The target is a Macro domain-containing protein from Sphingobacteriaceae: MMDSEDVIQVNTVGVMGKGIALQFKNEFAYNYSVYRKACLAGEFKVGNLLVVEDINLLLGERLIINFPTKTHWRLPSEYNYIEQGLLSLATFMVR

The starting binder is a nanobody, numbered sequentially along its chain: QVQLQESGGGLVQAGGSLRLSCAAAGRDSTIYEYGWFRQAPGKEREFVGTMFVPGGTTYYADSVKGRFIISRDNAKNTVYLQMNSLKPEDTAVYYCAAKAPYSSSRRPNVYWGQGTQVTVSS

Backbone model:
């Protein structure tokens, strides 16, 4: 189960701009489009998960769990955001 | 919503080269990723290679790495598979695949072509 799921730490402003995040954006471009749309609409906030079903022809079907740990990509993660997100993730994983 | 048509298959001698084409058409022309797969008789479909449209990065199965090259014509919505140094083990029906949006779904869809036969004789 965990082998077909990816948890990625993200911000809520909708930027995956460099490094591993940029590679992930390009290789899961559908996920990025959903993630960015939710951010720009103000619909994706810390404390909640955004779960997207995506496909990668190399890896197959993947469940992407966008885990918001920051409100902006320049800011550090906040302990309470991580705690809220982990609770949401634990609830999702039991289901 | 996306229709894929492969072409360029045929009979070729071992050591030879062949170039397959995959033309994409349809109302939804946004394609995130192109892939090539192949299936020999009585075997499961096998991954050959993929190209991610953003950035253009490619990945290949180990069995074809260094011999096969995926490229794309930005203007024509067409992807190619250049197959070099062909071996009898490359004999298969080759399928093009594309990942694209599906308008009423919360997930993308993978569209498949009908396949083109490649036969490599010794």

Every structure and binding outcome here is a prediction from a modeled interface, not a measurement.

With E33Q, F52Y and R106P, the binder likely ranks above the starting design. In CDR1, Gln33 keeps glutamate's packing and backbone hydrogen bond with target Leu57, while shedding a negative charge that may suit this acidic surface poorly. In CDR2, Tyr52 adds a hydrogen bond to target Asn56 and reaches Asn26. In CDR3, Pro106 preserves a backbone hydrogen bond to target Tyr30. Despite losses elsewhere, including binder Tyr59's bond to target Glu27, this variant becomes the current lead.

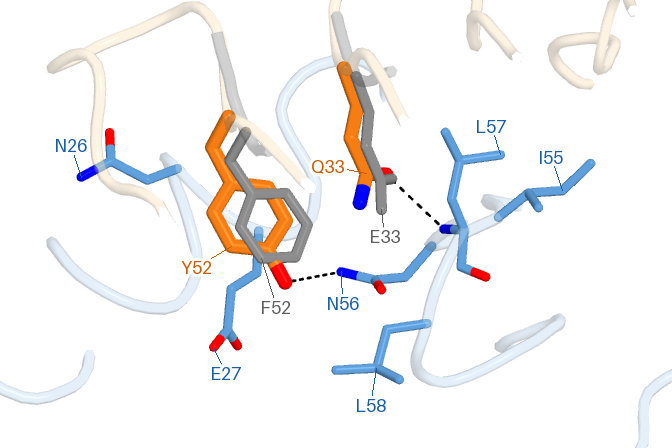
E33Q and F52Y near target Asn26, Glu27, Asn56 and Leu57, with old side chains gray, new ones orange and target residues blue. Only one of the repeated predictions is pictured each time, with dashes for its possible hydrogen bonds; the text follows the consensus of the predictions, so the two can differ.

When T30S, Y52F and P106T are modeled, the complex is strongly destabilized. Binder position 30 makes no steady contact either way. Phe52 lacks the hydroxyl that bonded to target Asn56, and Thr106 only grazes target Tyr30, where proline made a backbone hydrogen bond. These losses accompany the decline, but neither is established as its cause.

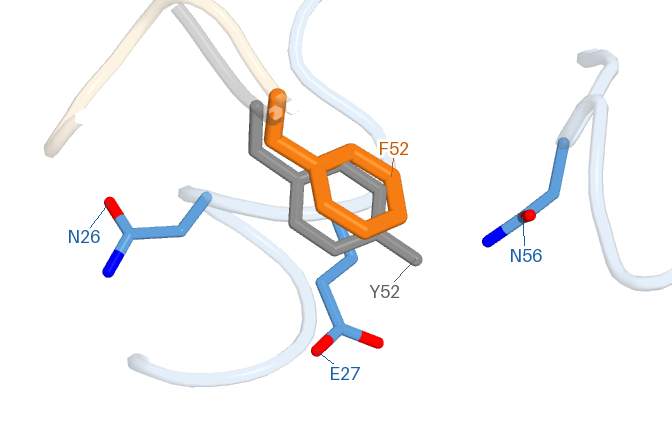
Y52F beside target Asn26, Glu27 and Asn56.

The predicted outcome of Y32M with P108I is a much less stable complex. Binder Tyr32 in CDR1 and Pro108 in CDR3 both rest against target Tyr30. Their replacements keep neighboring contacts, Met32 with target Ala29 and Ile108 with target Asp54 and Ile55, but both let go of that ring. Losing its cover from both loops is a plausible explanation.

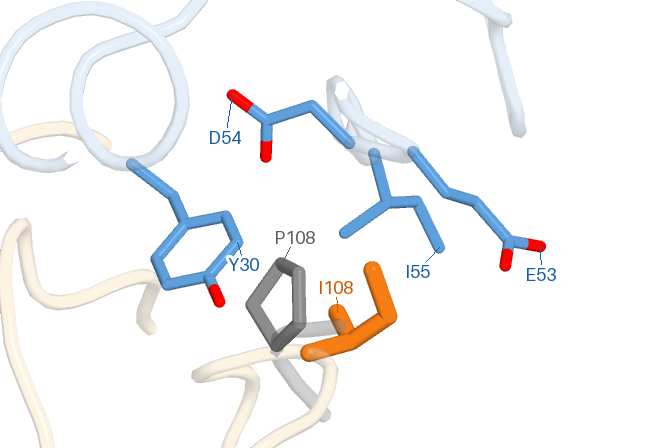
P108I among target Tyr30, Glu53, Asp54 and Ile55.

Taken together, K99V and P101K in CDR3 appear to favor binding in the model. Lys99 formed a salt bridge with target Asp54 and a hydrogen bond to the Ile55 backbone. Val99 gives up both, packing against target Ile55 and Leu57 instead. Lys101 lies against target Tyr30, where proline had no steady contact, though binder Pro106 loses its bond there. Added nonpolar packing may outweigh the lost polar interactions, and both substitutions join the current lead.

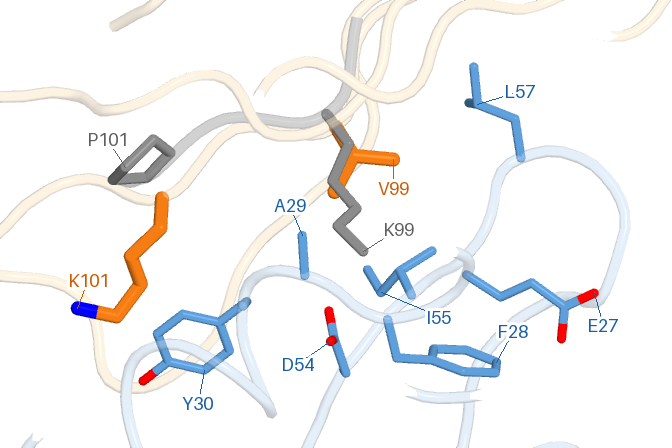
K99V and P101K with target Tyr30, Asp54, Ile55 and Leu57.

As long as P54F and N109S are included, the binder is expected to track the current lead closely. Phe54 in CDR2 trades proline's contact with target Ala29 for one with Lys25, while Ser109 in CDR3, like asparagine, only skims target Ile55. The larger ring seems to relocate a contact without improving it, and neither change is kept.

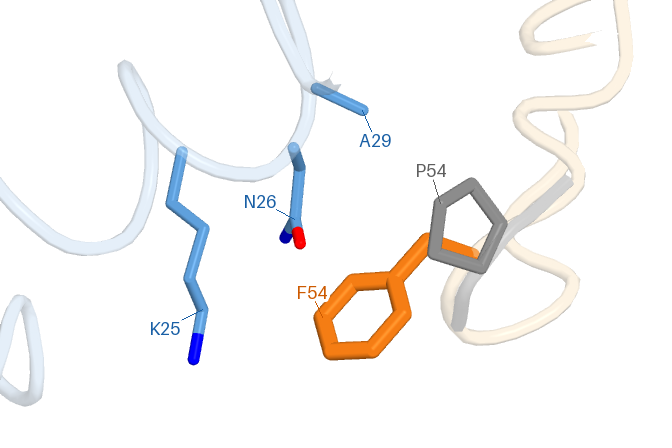
P54F near target Lys25, Asn26 and Ala29.

With A97V and P106D, the binder likely ranks alongside the current lead, which stays in place. Val97 in CDR3 packs on target Leu57 as alanine did, but the binder's framework Phe37 loses that contact, so the extra bulk may merely replace existing packing. Asp106, like proline, hardly reaches target Tyr30.

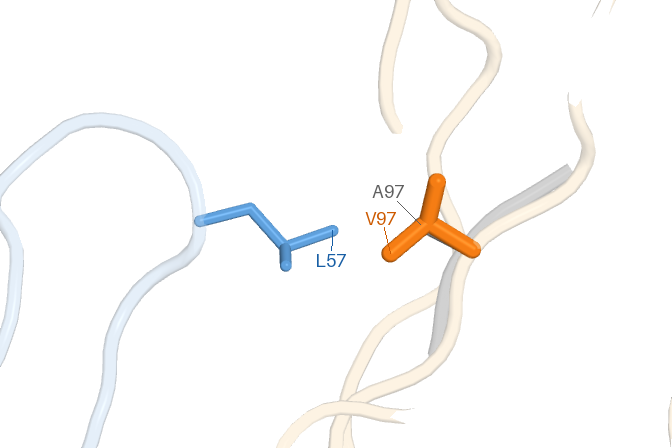
A97V against target Leu57.

When Q33W, G35L and Y52V are modeled, the complex is severely destabilized. No reliable pose emerges, so the new contacts are unknown. In the current lead, Gln33 bonds to the backbone of target Leu57, Gly35 lies just beside that leucine, and Tyr52 bonds to target Asn56. Enlarging both CDR1 residues could crowd the leucine, though this remains an inference.

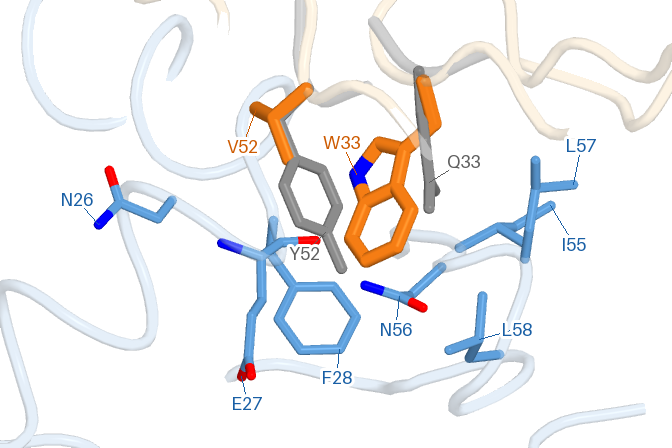
Q33W and Y52V laid onto the earlier design's pose, near target Glu27, Asn56 and Leu57.

The predicted outcome of Y52M with S104G is a more stable complex. Met52 gives up tyrosine's packing and hydrogen bond, only brushing target Asn26, Glu27, Ala29 and Asn56. Position 104 in CDR3 has no steady contact before or after. Elsewhere, binder Tyr32 gains a hydrogen bond to target Ser33. The local contacts do not explain the improvement, although more flexible residues might let the loops settle differently. This variant becomes the current lead, showing that the bond from position 52 is dispensable.

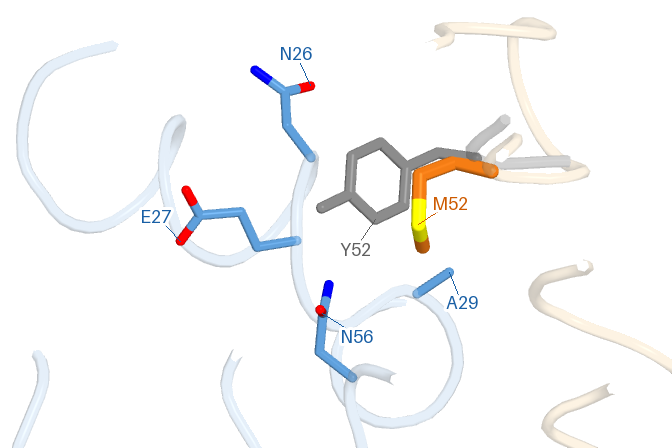
Y52M near target Asn26, Glu27, Ala29 and Asn56.

Taken as a pair, Q33H and P108I appear neutral for predicted binding and are not retained. His33 reproduces glutamine's packing on target Asn56 and Leu57, along with the backbone hydrogen bond. Ile108 holds target Tyr30 and Asp54 and adds Ile55. Since isoleucine is tolerated here, suspicion for the earlier Y32M and P108I decline shifts toward Y32M, though the surrounding sequence differs.

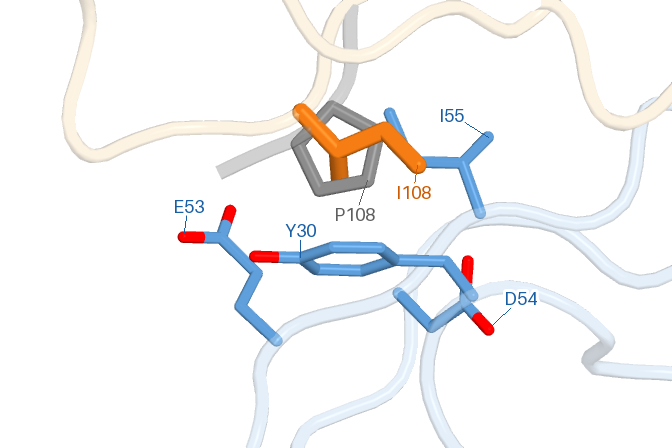
P108I beside target Tyr30, Glu53, Asp54 and Ile55.

As long as Y32R, K101T and R107T are included, the binder is predicted to fall far short of the current lead. Arg32 still packs on target Ala29 and Tyr30 but loses the hydrogen bond to Ser33. Thr101 maintains contact with target Tyr30. In CDR3, Thr107 forfeits arginine's salt bridges to target Glu53 and Glu61. The aromatic ring and polar links disappear together, so their costs cannot be separated.

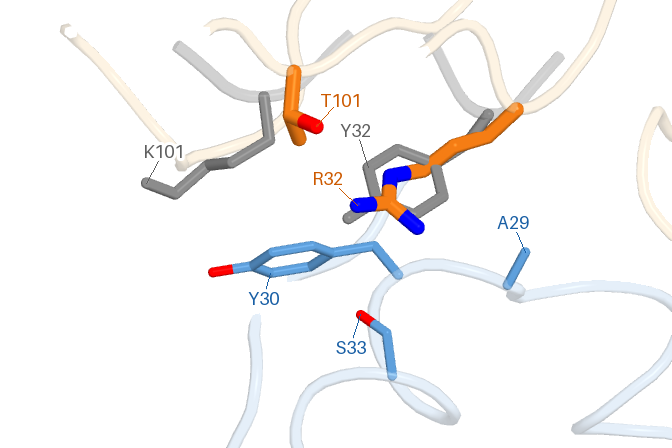
Y32R and K101T by target Ala29, Tyr30 and Ser33.

With Y59F and R107S, the binder likely ranks level with the current lead, which is unchanged. Phe59 in CDR2 packs on target Leu58 just as tyrosine did, suggesting that the ring suffices. Ser107 replaces the salt bridges with a hydrogen bond to target Glu53. A positive charge therefore seems optional here, at least when a polar link remains.

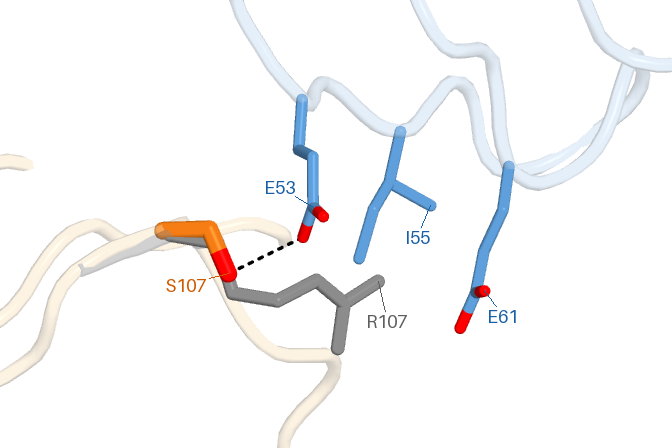
R107S near target Glu53, Ile55 and Glu61.

When A97F and K101F are modeled, the complex is greatly destabilized. Phe97 still meets target Leu57, and Phe101 extends lysine's contact with target Tyr30 to Ser33. Binder Tyr32 switches its hydrogen bonding from target Ser33 to Asp54 and the Ile55 backbone, while binder Pro54 leaves target Ala29. The bulky rings may force a poorer fit despite the new contacts.

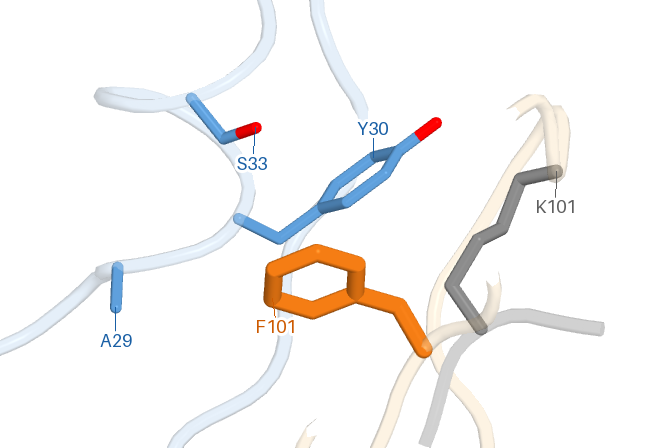
K101F beside target Ala29, Tyr30 and Ser33.

The predicted outcome of G35Y, K101F and P108E is a far weaker complex. The pose shifts: Tyr35 packs on target Leu57 and bonds to its backbone, while binder Gln33 loses its own bond there. Phe101 remains on target Tyr30, but Glu108 abandons proline's contacts with target Tyr30 and Asp54. Crowding at the leucine and an acid near the target's acidic strand could both contribute.

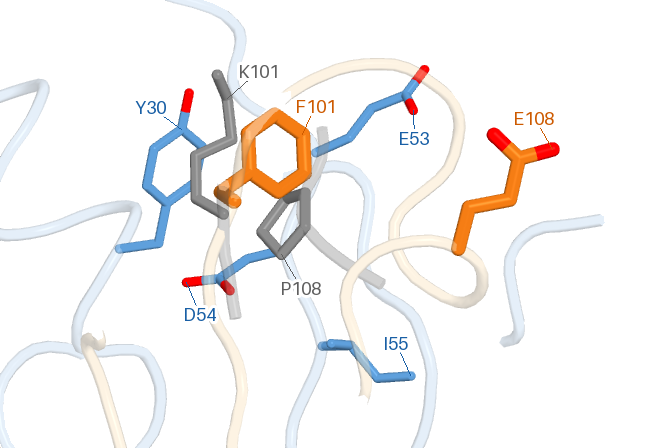
K101F and P108E with target Tyr30, Glu53, Asp54 and Ile55.

Taken together, P108D and N109D appear strongly unfavorable for modeled binding. Asp108 packs on target Tyr30 and Ile55 but places its negative charge close to target Asp54, which proline contacted without repulsion. Asp109 still only skims target Ile55, and binder Tyr32 loses its bond to target Ser33. Charge repulsion is a reasonable inference, consistent with the Glu108 variant.

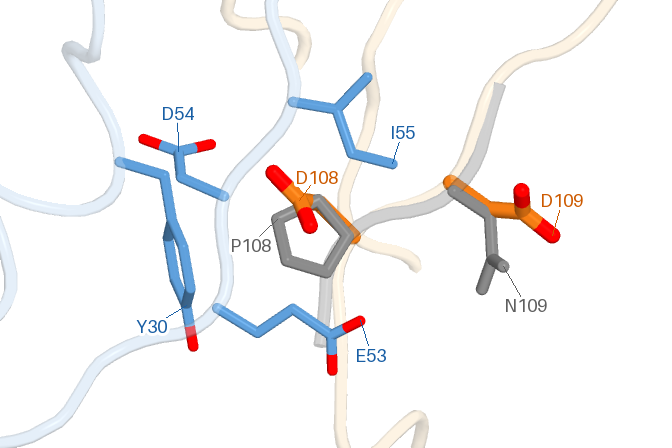
P108D and N109D near target Tyr30, Glu53, Asp54 and Ile55.

As long as Y34H and P54A are included, the binder is expected to match the current lead, and neither is adopted. His34 in CDR1, like tyrosine, makes only glancing contact with target Leu57. Ala54 drops proline's contact with target Ala29. Binder Tyr32 also loses its bond to target Ser33, so that bond alone is unlikely to explain the earlier declines.

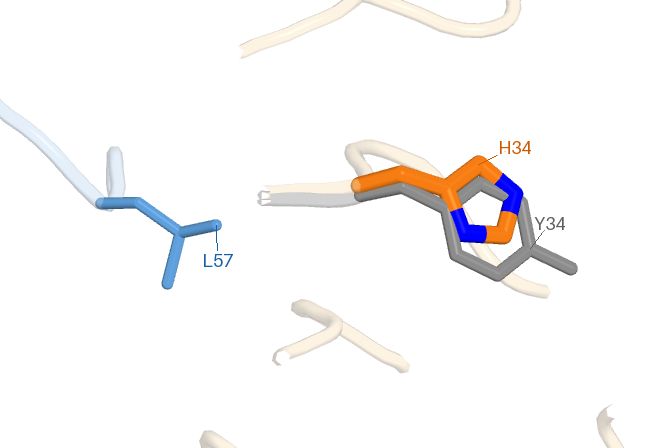
Y34H near target Leu57.

With T50V and A97R, the binder likely ranks below the current lead. Val50 in CDR2 stays marginal, brushing target Leu58 as well as Leu57. Arg97 packs on target Leu57, but binder Phe37 loses that leucine and binder Tyr59 loses target Leu58. A long, charged side chain probably fits this nonpolar patch poorly, even though binder Gln33 gains a bond to the target's Ile55 backbone.

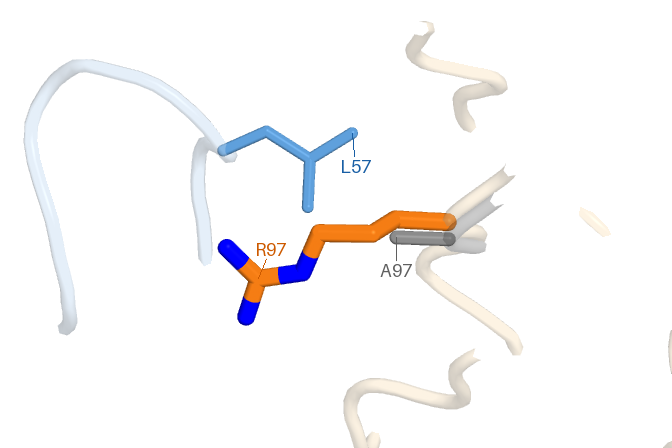
A97R against target Leu57.

The best design overall is the variant that introduced Y52M and S104G. It carries E33Q, F52M, K99V, P101K, S104G and R106P relative to the start, and is predicted to bind far better, with a confidently modeled interface.

Its sequence is: QVQLQESGGGLVQAGGSLRLSCAAAGRDSTIYQYGWFRQAPGKEREFVGTMMVPGGTTYYADSVKGRFIISRDNAKNTVYLQMNSLKPEDTAVYYCAAVAKYSGSPRPNVYWGQGTQVTVSS

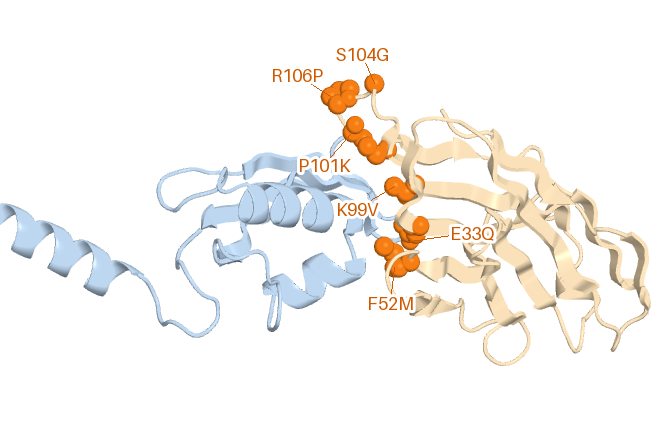
The final complex, with the target pale blue, the binder pale orange and side chains that differ from the start as orange spheres.

The predictions favor a binder that fits closely around the target's hydrophobic Ile55, Leu57 and Leu58. Binder Val99 and Val110 cover the first two, Phe37 and Ala97 add packing on Leu57, and aromatic rings at 47 and 59 meet Leu58. Binder position 33 suits glutamine or histidine, which can hydrogen-bond to the target's Leu57 backbone. Position 35 is best left as glycine, and 97 as alanine or valine.

Around target Tyr30, the models favor binder Tyr32, Lys101 and an uncharged proline or isoleucine at 108. Position 107 suits a partner for target Glu53, either arginine or serine, while 54 and 106 seem more forgiving. The features to avoid are bulky residues crowding target Leu57, acidic side chains at binder position 108, and replacement of binder Tyr32 or Lys101, although each appeared only alongside other substitutions.